The target was a Bacteroidales sensor of an ECF-type sigma factor, possibly a single domain of that protein. Its binding site was largely helical and mixed aromatic and aliphatic side chains with many lysines and arginines.

Target sequence: MKKLFSIMILLTCFCTYMHAQKNKLSKEEFRARQEAFITENARLTPQEAKEFFPLYFELQDKKSKYNREAWQEIRKGKQPNVSEEEYNRIVEDVIQTRITIDQLDLEYVRKYKKFLSSKKIYDIQRAEMKFHRHLLRPEREKKSKK

Starting minibinder, of 64 residues: EDDEEDEEQLTPPYLFIAEVVFENNGKLTEEQVEDLLDFFALMGYGSPSQRRLLKRFIAALQSQ

Predicted starting complex, target first:
């Protein structure tokens, strides 16, 4: 009797897990949608996409790490009894993070230039700026405009 | 102001935002959302239109 109850609990947990995977936007699905959107809107060839997206996602991972570290540092300034020395460090770290991220963007643009034209890189940058709108649009409205 | 007028600005860190939401089981408290929006303002994404856009983006991630 208890073994049947345990088996039912495991099956229920498995079904809930599989249902949750289907209904949630994961980091992997977010990247897949971003990859598809940029490829279509910047008209990347299969070869260009194969070389571009590994670098693009490597860059995004680096930027996410710096943003998270800076966000954690800023939150330290919201705690009580923060020293003047700590505030000095926090305000500089925010600016340094902005500089570091911009330098990463430039570094990766130079990597992309090895196999992409500057026009193509510009088109990719514009596609990036528009991706949020694609993600926010209801699927129904996208189909009806076609 | 419309999002179209702000297309010339730097692309917000949408992947970082998505990661934060996903790491919190798809839901942030109102305080966490405001903290994140304040952070982006300090990082250069602080115009009223950008704040509205980022807030809508976070809400969309949380709804799905």
């Amino acid at each position: 009797m208890k073994k049947l109850f345990s088996i039912m609990i495991l099956l229920t947990c498995f079904c809930t897990y599989m249902h949750a995977q289907k209904n949630k936007l994961s980091k992997e699905e977010f990247r897949a949608r971003q990859e598809a959107f940029i490829t279509e809107n910047a008209r990347l060839t299969p070869q260009e996409a194969k070389e571009f997206f590994p670098l693009y996602f490597e860059l995004q991972d680096k930027k996410s790490k710096y943003n998270r570290e800076a966000w954690q540092e800023i939150r330290k300034g919201k705690q009580p009894n923060v020293s003047e020395e700590e505030y000095n460090r926090i305000v500089e770290d925010v600016i340094q993070t902005r500089i570091t991220i911009d330098q990463l963007d430039l570094e990766y643009v130079r990597k992309y230039k090895k196999f992409l034209s500057s026009k193509k890189i510009y088109d990719i940058q514009r596609a990036e700026m528009k991706f949020h709108r694609h993600l926010l649009r209801p699927e129904r409205e996208k189909k009806s405009k076609k | 102001e419309d999002d179209e007028e702000d297309e010339e600005q730097l692309t917000p860190p949408y992947l970082f935002i998505a990661e934060v939401v996903f790491e919190n089981n798809g839901k942030l408290t109102e305080e966490q959302v405001e903290d994140l929006l304040d952070f982006f303002a300090l990082m250069g994404y602080g115009s009223p239109s950008q704040r509205r856009l980022l807030k809508r983006f976070i809400a969309a991630l949380q709804s799905q």

All structures and outcomes described here were computed, and no affinity was measured. A script chose the mutations, and each candidate was built from, and compared with, the best design so far, termed the incumbent. Mutations always refer to the binder.

In the starting model, binder helix 1 lay against target Phe30, Trp71 and His132. Helix 2 met target Trp71 and Ile74, and helix 3 reached target His132 and Leu135.

The D3E/T11V/L15Q candidate was predicted to bind more tightly than the starting design and became the incumbent. In helix 1, Leu15 had rested against target Phe30, Arg31 and Gln60, whereas Gln15 kept the last contact and hydrogen-bonded to target Arg31 and Asp61. An amide plausibly suited these polar surroundings, although its contribution was not isolated. Val11 touched target Glu128 as threonine had, and position 3 remained without a steady partner.

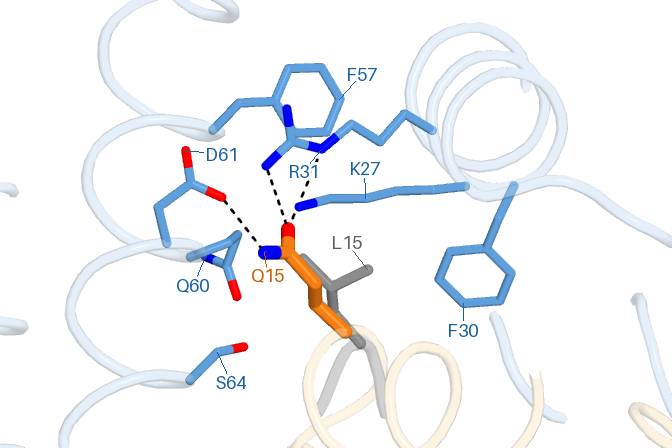
L15Q near target Arg31, Gln60 and Asp61, with the old side chain gray, the new one orange and target residues blue. These views use one predicted model apiece and draw its polar contacts as dashes; the description keeps to bonds found in a majority of the models.

The E19D/D35E/L61A candidate was expected to lose affinity and was discarded. The shorter Asp19 exchanged salt bridges with target Lys27 and Arg68 for a hydrogen bond to target Ser64. In helix 2, Glu35 still paired with target Arg75 but lost target Trp71 and Lys78, while Ala61 in helix 3 no longer reached target Phe30 and Leu135. Any of these losses could have mattered.

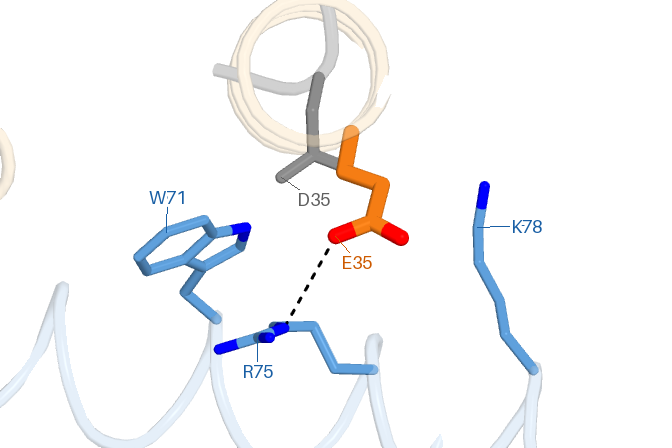
D35E beside target Trp71, Arg75 and Lys78.

Modelled engagement of the target waned with F16Y/L53M. Tyr16 kept the same neighbors, target Ser64, Asn67, Arg68 and Trp71, but lost a backbone hydrogen bond to that serine. Met53 touched target His132 as leucine had. Binder Tyr14 also lost several contacts, suggesting a subtle change in the seating of helix 1.

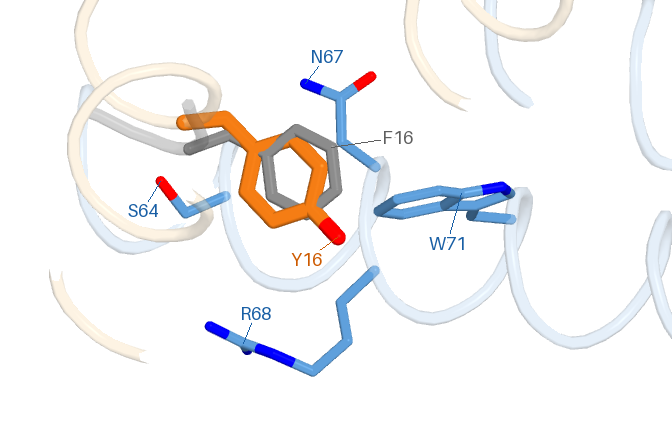
F16Y among target Ser64, Asn67, Arg68 and Trp71.

F16Y/A18K/V20L greatly weakened predicted binding. Here Tyr16 preserved the contacts of phenylalanine. Lys18 put a long, charged side chain where alanine had met target Phe30, and Leu20 only grazed target Trp71, against which valine had fitted. Larger side chains may have sat poorly against these rings.

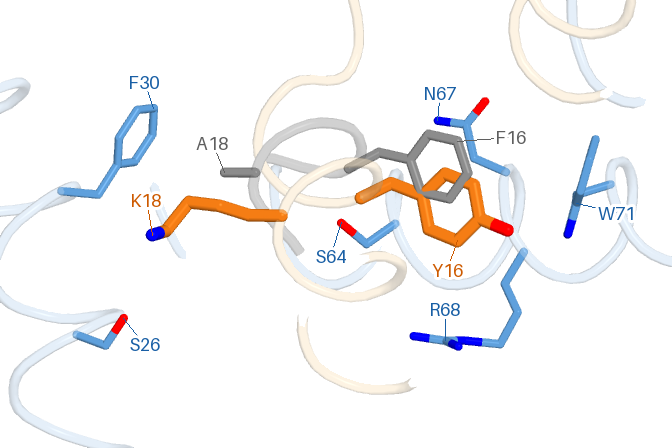
F16Y and A18K with target Phe30, Ser64, Arg68 and Trp71.

The M43Q/Q64D candidate was predicted to bind less tightly than the incumbent. Met43 in helix 2 had lain against target Thr97 and Arg98, which the more polar glutamine merely brushed. At the binder's C terminus, Asp64 gave up a contact with target Leu25 and a hydrogen bond to target Arg33, and formed no salt bridge in exchange.

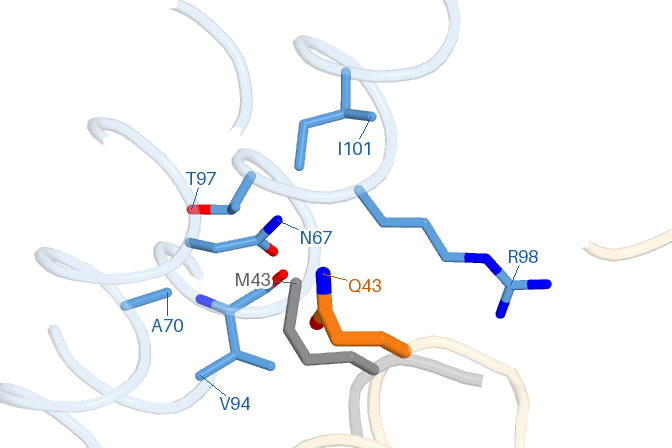
M43Q near target Val94, Thr97 and Arg98.

The Q15N/E19M/F57Y candidate was expected to keep roughly the affinity of the incumbent, which stayed in place. Asn15 redirected its hydrogen bonds to target Gln34, Tyr56 and Gln60. Met19 touched target Lys27 but could not form the glutamate's salt bridges, while Tyr57 in helix 3 added a hydrogen bond to target His132. Gains and losses may have cancelled.

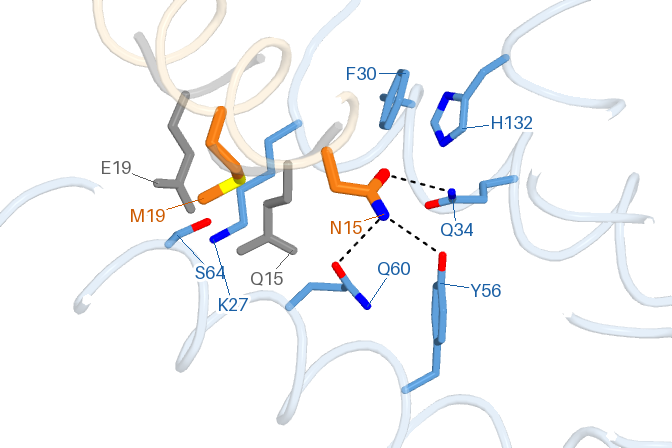
Q15N and E19M with target Lys27, Gln34, Tyr56 and Gln60.

Computed engagement declined with Q15H/E19K/R56K. His15 bonded to target Gln34 and Tyr56 in place of Arg31 and Asp61. Lys19 reversed a charge that had paired with target Lys27 and Arg68, a likely liability on so basic a surface, and binder Lys56 kept little of the arginine's contact with target Leu136.

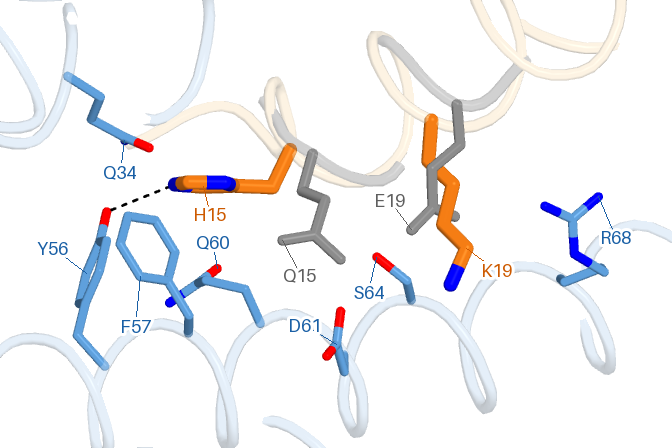
Q15H and E19K with target Gln34, Tyr56, Ser64 and Arg68.

E23L/F39M/F57H weakened predicted binding, and the binder shifted on the target. Leu23 forfeited the salt bridge to target Arg68, and Met39 retained target Ala70, Trp71 and Ile74 but lost Asn67. Binder His57 touched only target Leu136, where phenylalanine had met target Phe30, His132 and Leu135. The two phenyl rings may have helped to hold the earlier orientation.

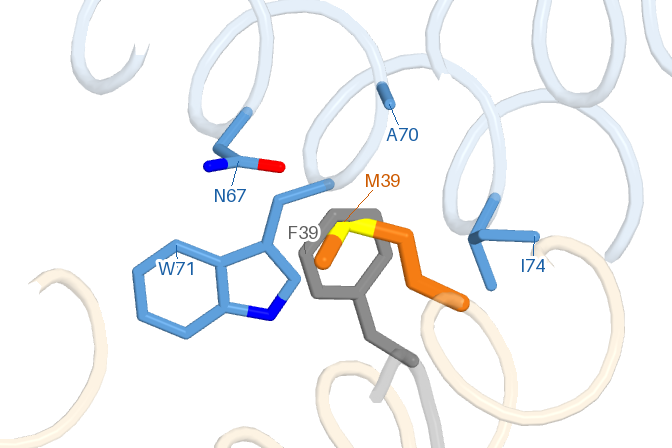
F39M beside target Asn67, Ala70, Trp71 and Ile74.

The E7I/Y14F/E23D candidate was predicted to bind more tightly than the incumbent and replaced it. Glu7 had lacked a steady partner in the incumbent, whereas Ile7 settled against target Met129, Arg133 and Leu136. Phe14 shed the tyrosine's hydrogen bonds and lay against target His132 and Leu136, and Asp23 preserved the salt bridge to target Arg68. Binder Glu8 also paired with target Arg126. A more hydrophobic face probably helped the early turns of helix 1 to engage this target helix.

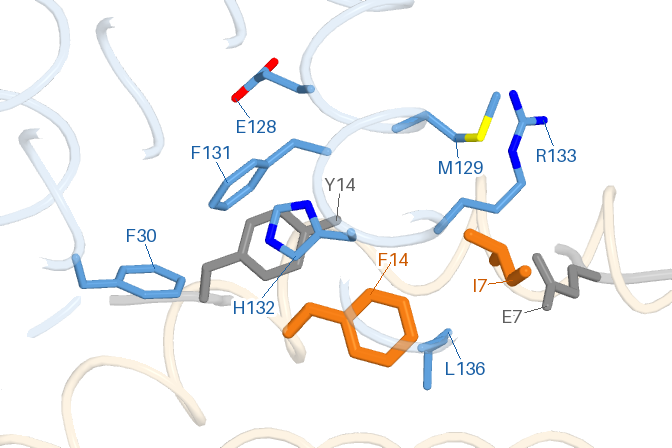
Y14F and E7I with target Met129, His132, Arg133 and Leu136.

The E4D/F57Y candidate was expected to gain affinity and was carried forward. Asp4 retained the salt bridge to target Arg133, though not the contact with target Met129. Binder Tyr57 kept its ring against target His132, Leu135 and Leu136 and added a hydrogen bond to the histidine. Gaining a polar bond without sacrificing packing was a plausible benefit, although F57Y had earlier been part of a neutral combination.

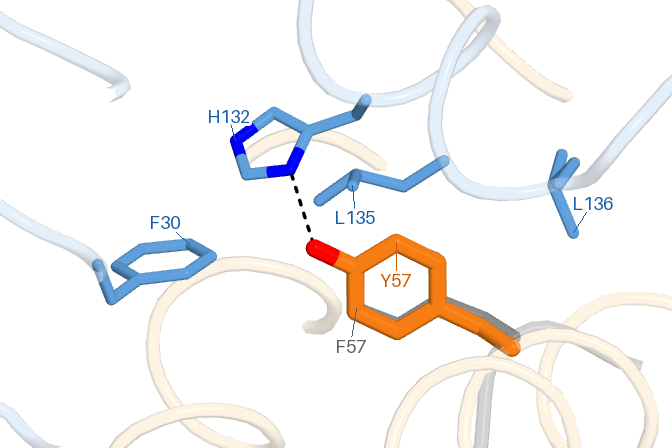
F57Y near target His132, Leu135 and Leu136.

Modelled engagement fell with E19D/Q64L. Glu19, by then paired with target Arg31, gave way to an aspartate paired with target Lys27. Leu64 added nonpolar contacts with target Phe30 and Leu135 but lost the hydrogen bond to target Arg33. The extra hydrophobic contact apparently did not compensate for the other changes.

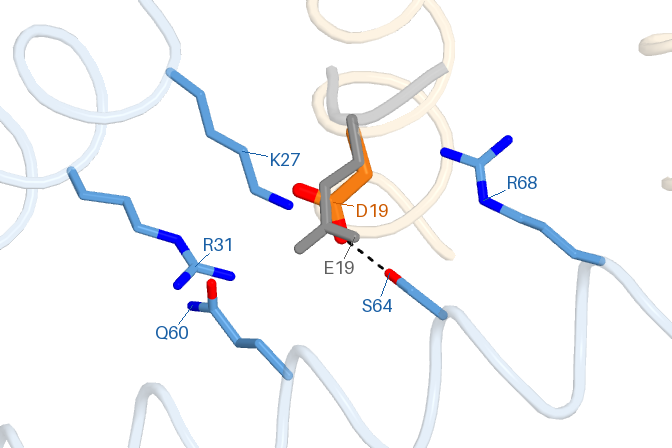
E19D among target Lys27, Arg31, Ser64 and Arg68.

E19D/F22D sharply weakened predicted binding and displaced the binder. Phe22 in helix 1 had covered target Leu25, Ser26, Lys27 and Phe30, while Asp22 offered only a salt bridge to target Lys24. Asp19 turned to target Arg68, and binder Ile7 lost its packing. Because the other candidates containing E19D had suffered less, removal of the ring was the likelier cause of the larger drop.

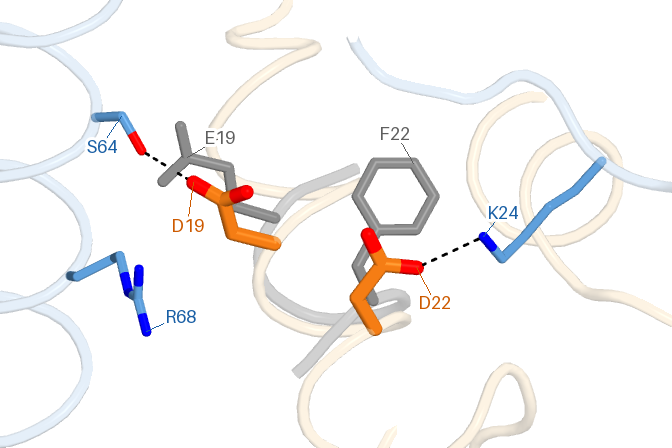
E19D and F22D with target Lys24, Ser64 and Arg68, the old binder superimposed on the new pose.

The E3I/L42Y candidate was predicted to bind about as tightly as the incumbent and was not adopted. Ile3 only skimmed target Arg140, where glutamate had made no steady contact. Tyr42 in helix 2 met target Ile74 just as leucine had, so the larger ring found no new partner.

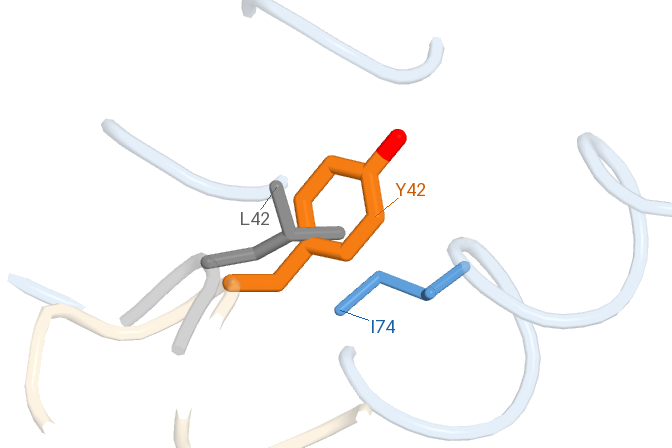
L42Y beside target Ile74.

The L36F/R56P/Q64R candidate was expected to lose much affinity. Phe36 maintained the contact with target Trp71. Arg64 replaced the hydrogen bond to target Arg33 with a close approach of like charges. Binder position 56 scarcely reached target Leu136 before or after, but proline lacks a backbone amide hydrogen and may have destabilized helix 3.

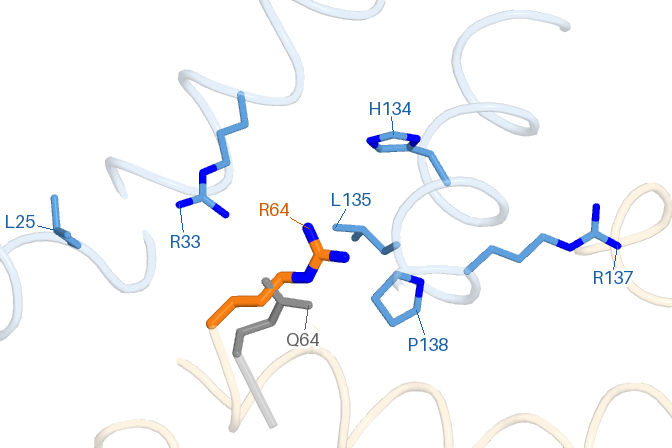
Q64R near target Leu25 and Arg33.

Computed engagement dropped steeply with F16L/Y57E/L61I. Leu16 retained only target Asn67, losing Ser64, Arg68 and Trp71. Binder Glu57 kept target Leu136 but relinquished His132 and Leu135, and position 61 remained marginal. The loss of two broadly engaged aromatic rings was the simplest explanation.

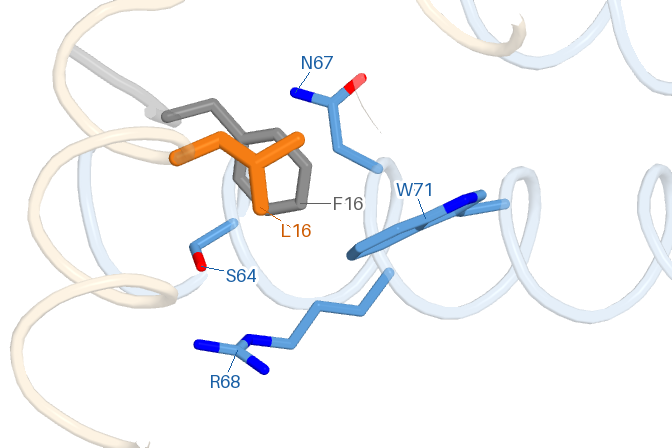
F16L among target Ser64, Asn67, Arg68 and Trp71.

D23A/A60L had no appreciable effect on predicted binding, and the incumbent stood. Ala23 abandoned the salt bridge to target Arg68, while Leu60 in helix 3 turned a glancing contact into packing against target Leu135 and Leu136. Either the changes offset each other or neither mattered much.

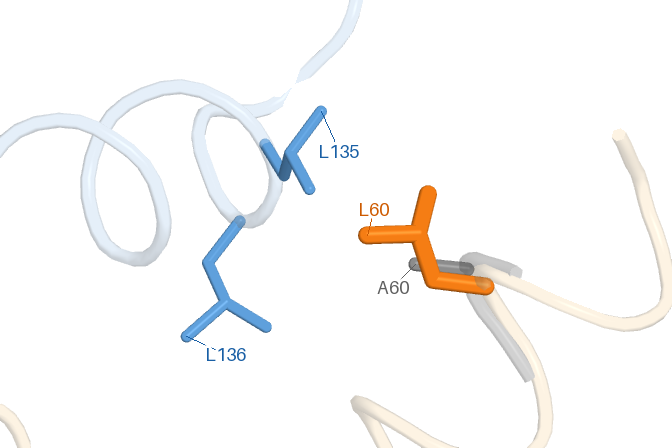
A60L beside target Leu135 and Leu136.

The Q15N/F22I/Y57F candidate was predicted to bind less tightly than the incumbent. The shorter Asn15 kept hydrogen bonds to target Gln34 and His132 but no longer nestled against target Gln60 and His132. Binder Phe57 lost its hydrogen bond to the same histidine. Ile22 retained all the neighbors of phenylalanine, so the contacts revealed no cost there.

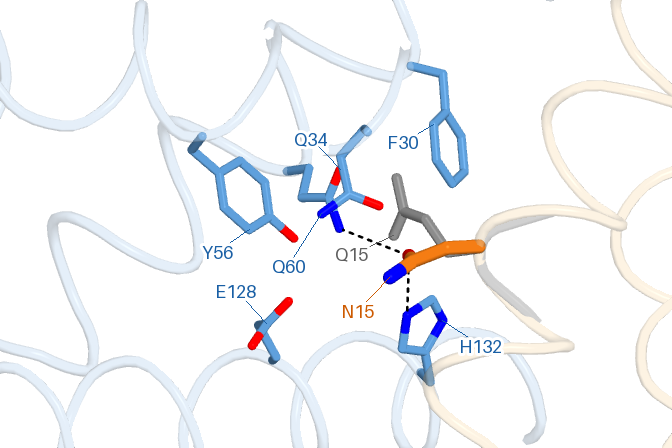
Q15N with target Gln34, Gln60 and His132.

The P12S/R52E candidate was expected to gain affinity and became the incumbent. Pro12 had made no steady contact, whereas Ser12 hydrogen-bonded to target Lys63 and may also have eased the backbone of helix 1. Position 52 in helix 3 had no steady partner in either form, so any benefit there was presumably indirect, perhaps through a more negative charge near a basic site.

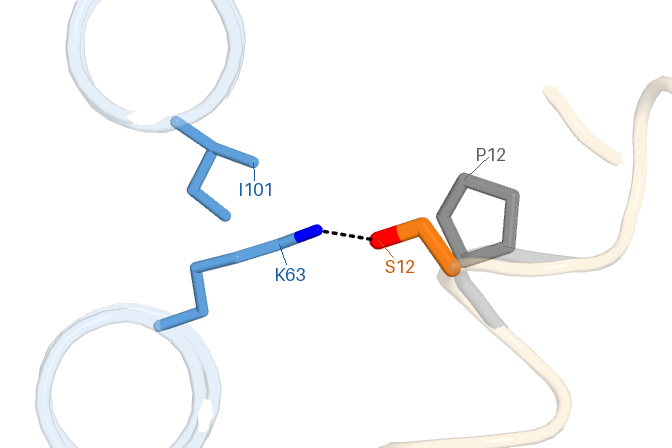
P12S near target Lys63 and Ile101.

Modelled engagement waned markedly with A18R/F39L/L53W. Arg18 stayed against target Phe30 and bonded to target Gln60, Leu39 exchanged target Asn67 for Val94, and Trp53 made fuller contact with target Leu136. These local contacts did not explain the decline. Binder Gln15, however, changed partners and Glu8 lost its salt bridge, suggesting that added bulk had disturbed helix 1.

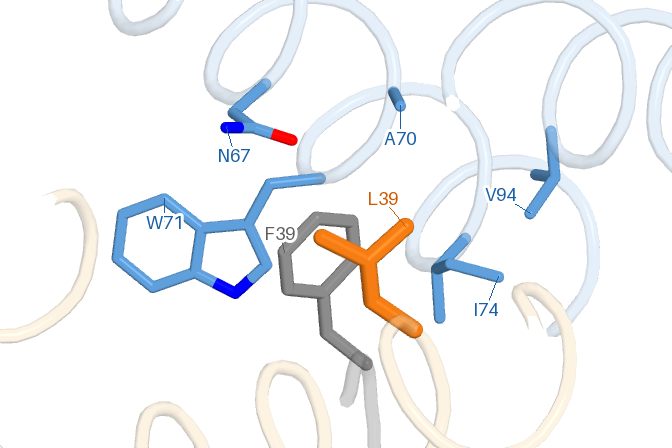
F39L among target Asn67, Trp71, Ile74 and Val94.

The best design overall was the P12S/R52E candidate, which also carried D3E, E4D, E7I, T11V, Y14F, L15Q, E23D and F57Y. It was predicted to bind far better than the starting design, and its interface was modelled with confidence.

Final sequence: EDEDEDIEQLVSPFQFIAEVVFDNNGKLTEEQVEDLLDFFALMGYGSPSQRELLKRYIAALQSQ

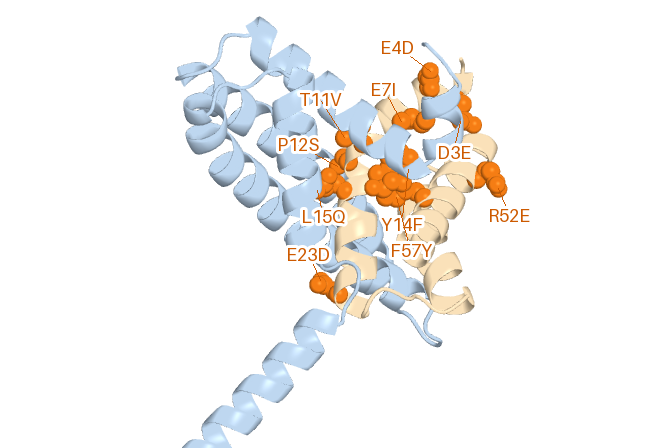
The final complex, with the target pale blue, the binder pale orange and side chains that differ from the start as orange spheres.

Taken together, and with no mutation tested alone, the predictions favored a binder anchored by aromatic rings: Phe16 and Phe39 around target Trp71, Phe22 over target Leu25 and Phe30, and Phe14 and Tyr57 against target His132 and Leu136. Nonpolar Ile7 and Val11 extended the interface along target Met129, compact Ala18 and Val20 fitted against target rings, and Met43 reached target Thr97 and Arg98. The favored polar residues were Ser12, Gln15 and Gln64 for hydrogen bonds, and acids facing the target's lysines and arginines, notably Glu19 and Asp35. Binder positions 3, 23, 42 and 60 appeared more tolerant. The predictions disfavored combinations that removed the aromatic anchors, placed long basic side chains at position 18, shortened Glu19, introduced positive charge at 19 or 64, or put proline into helix 3.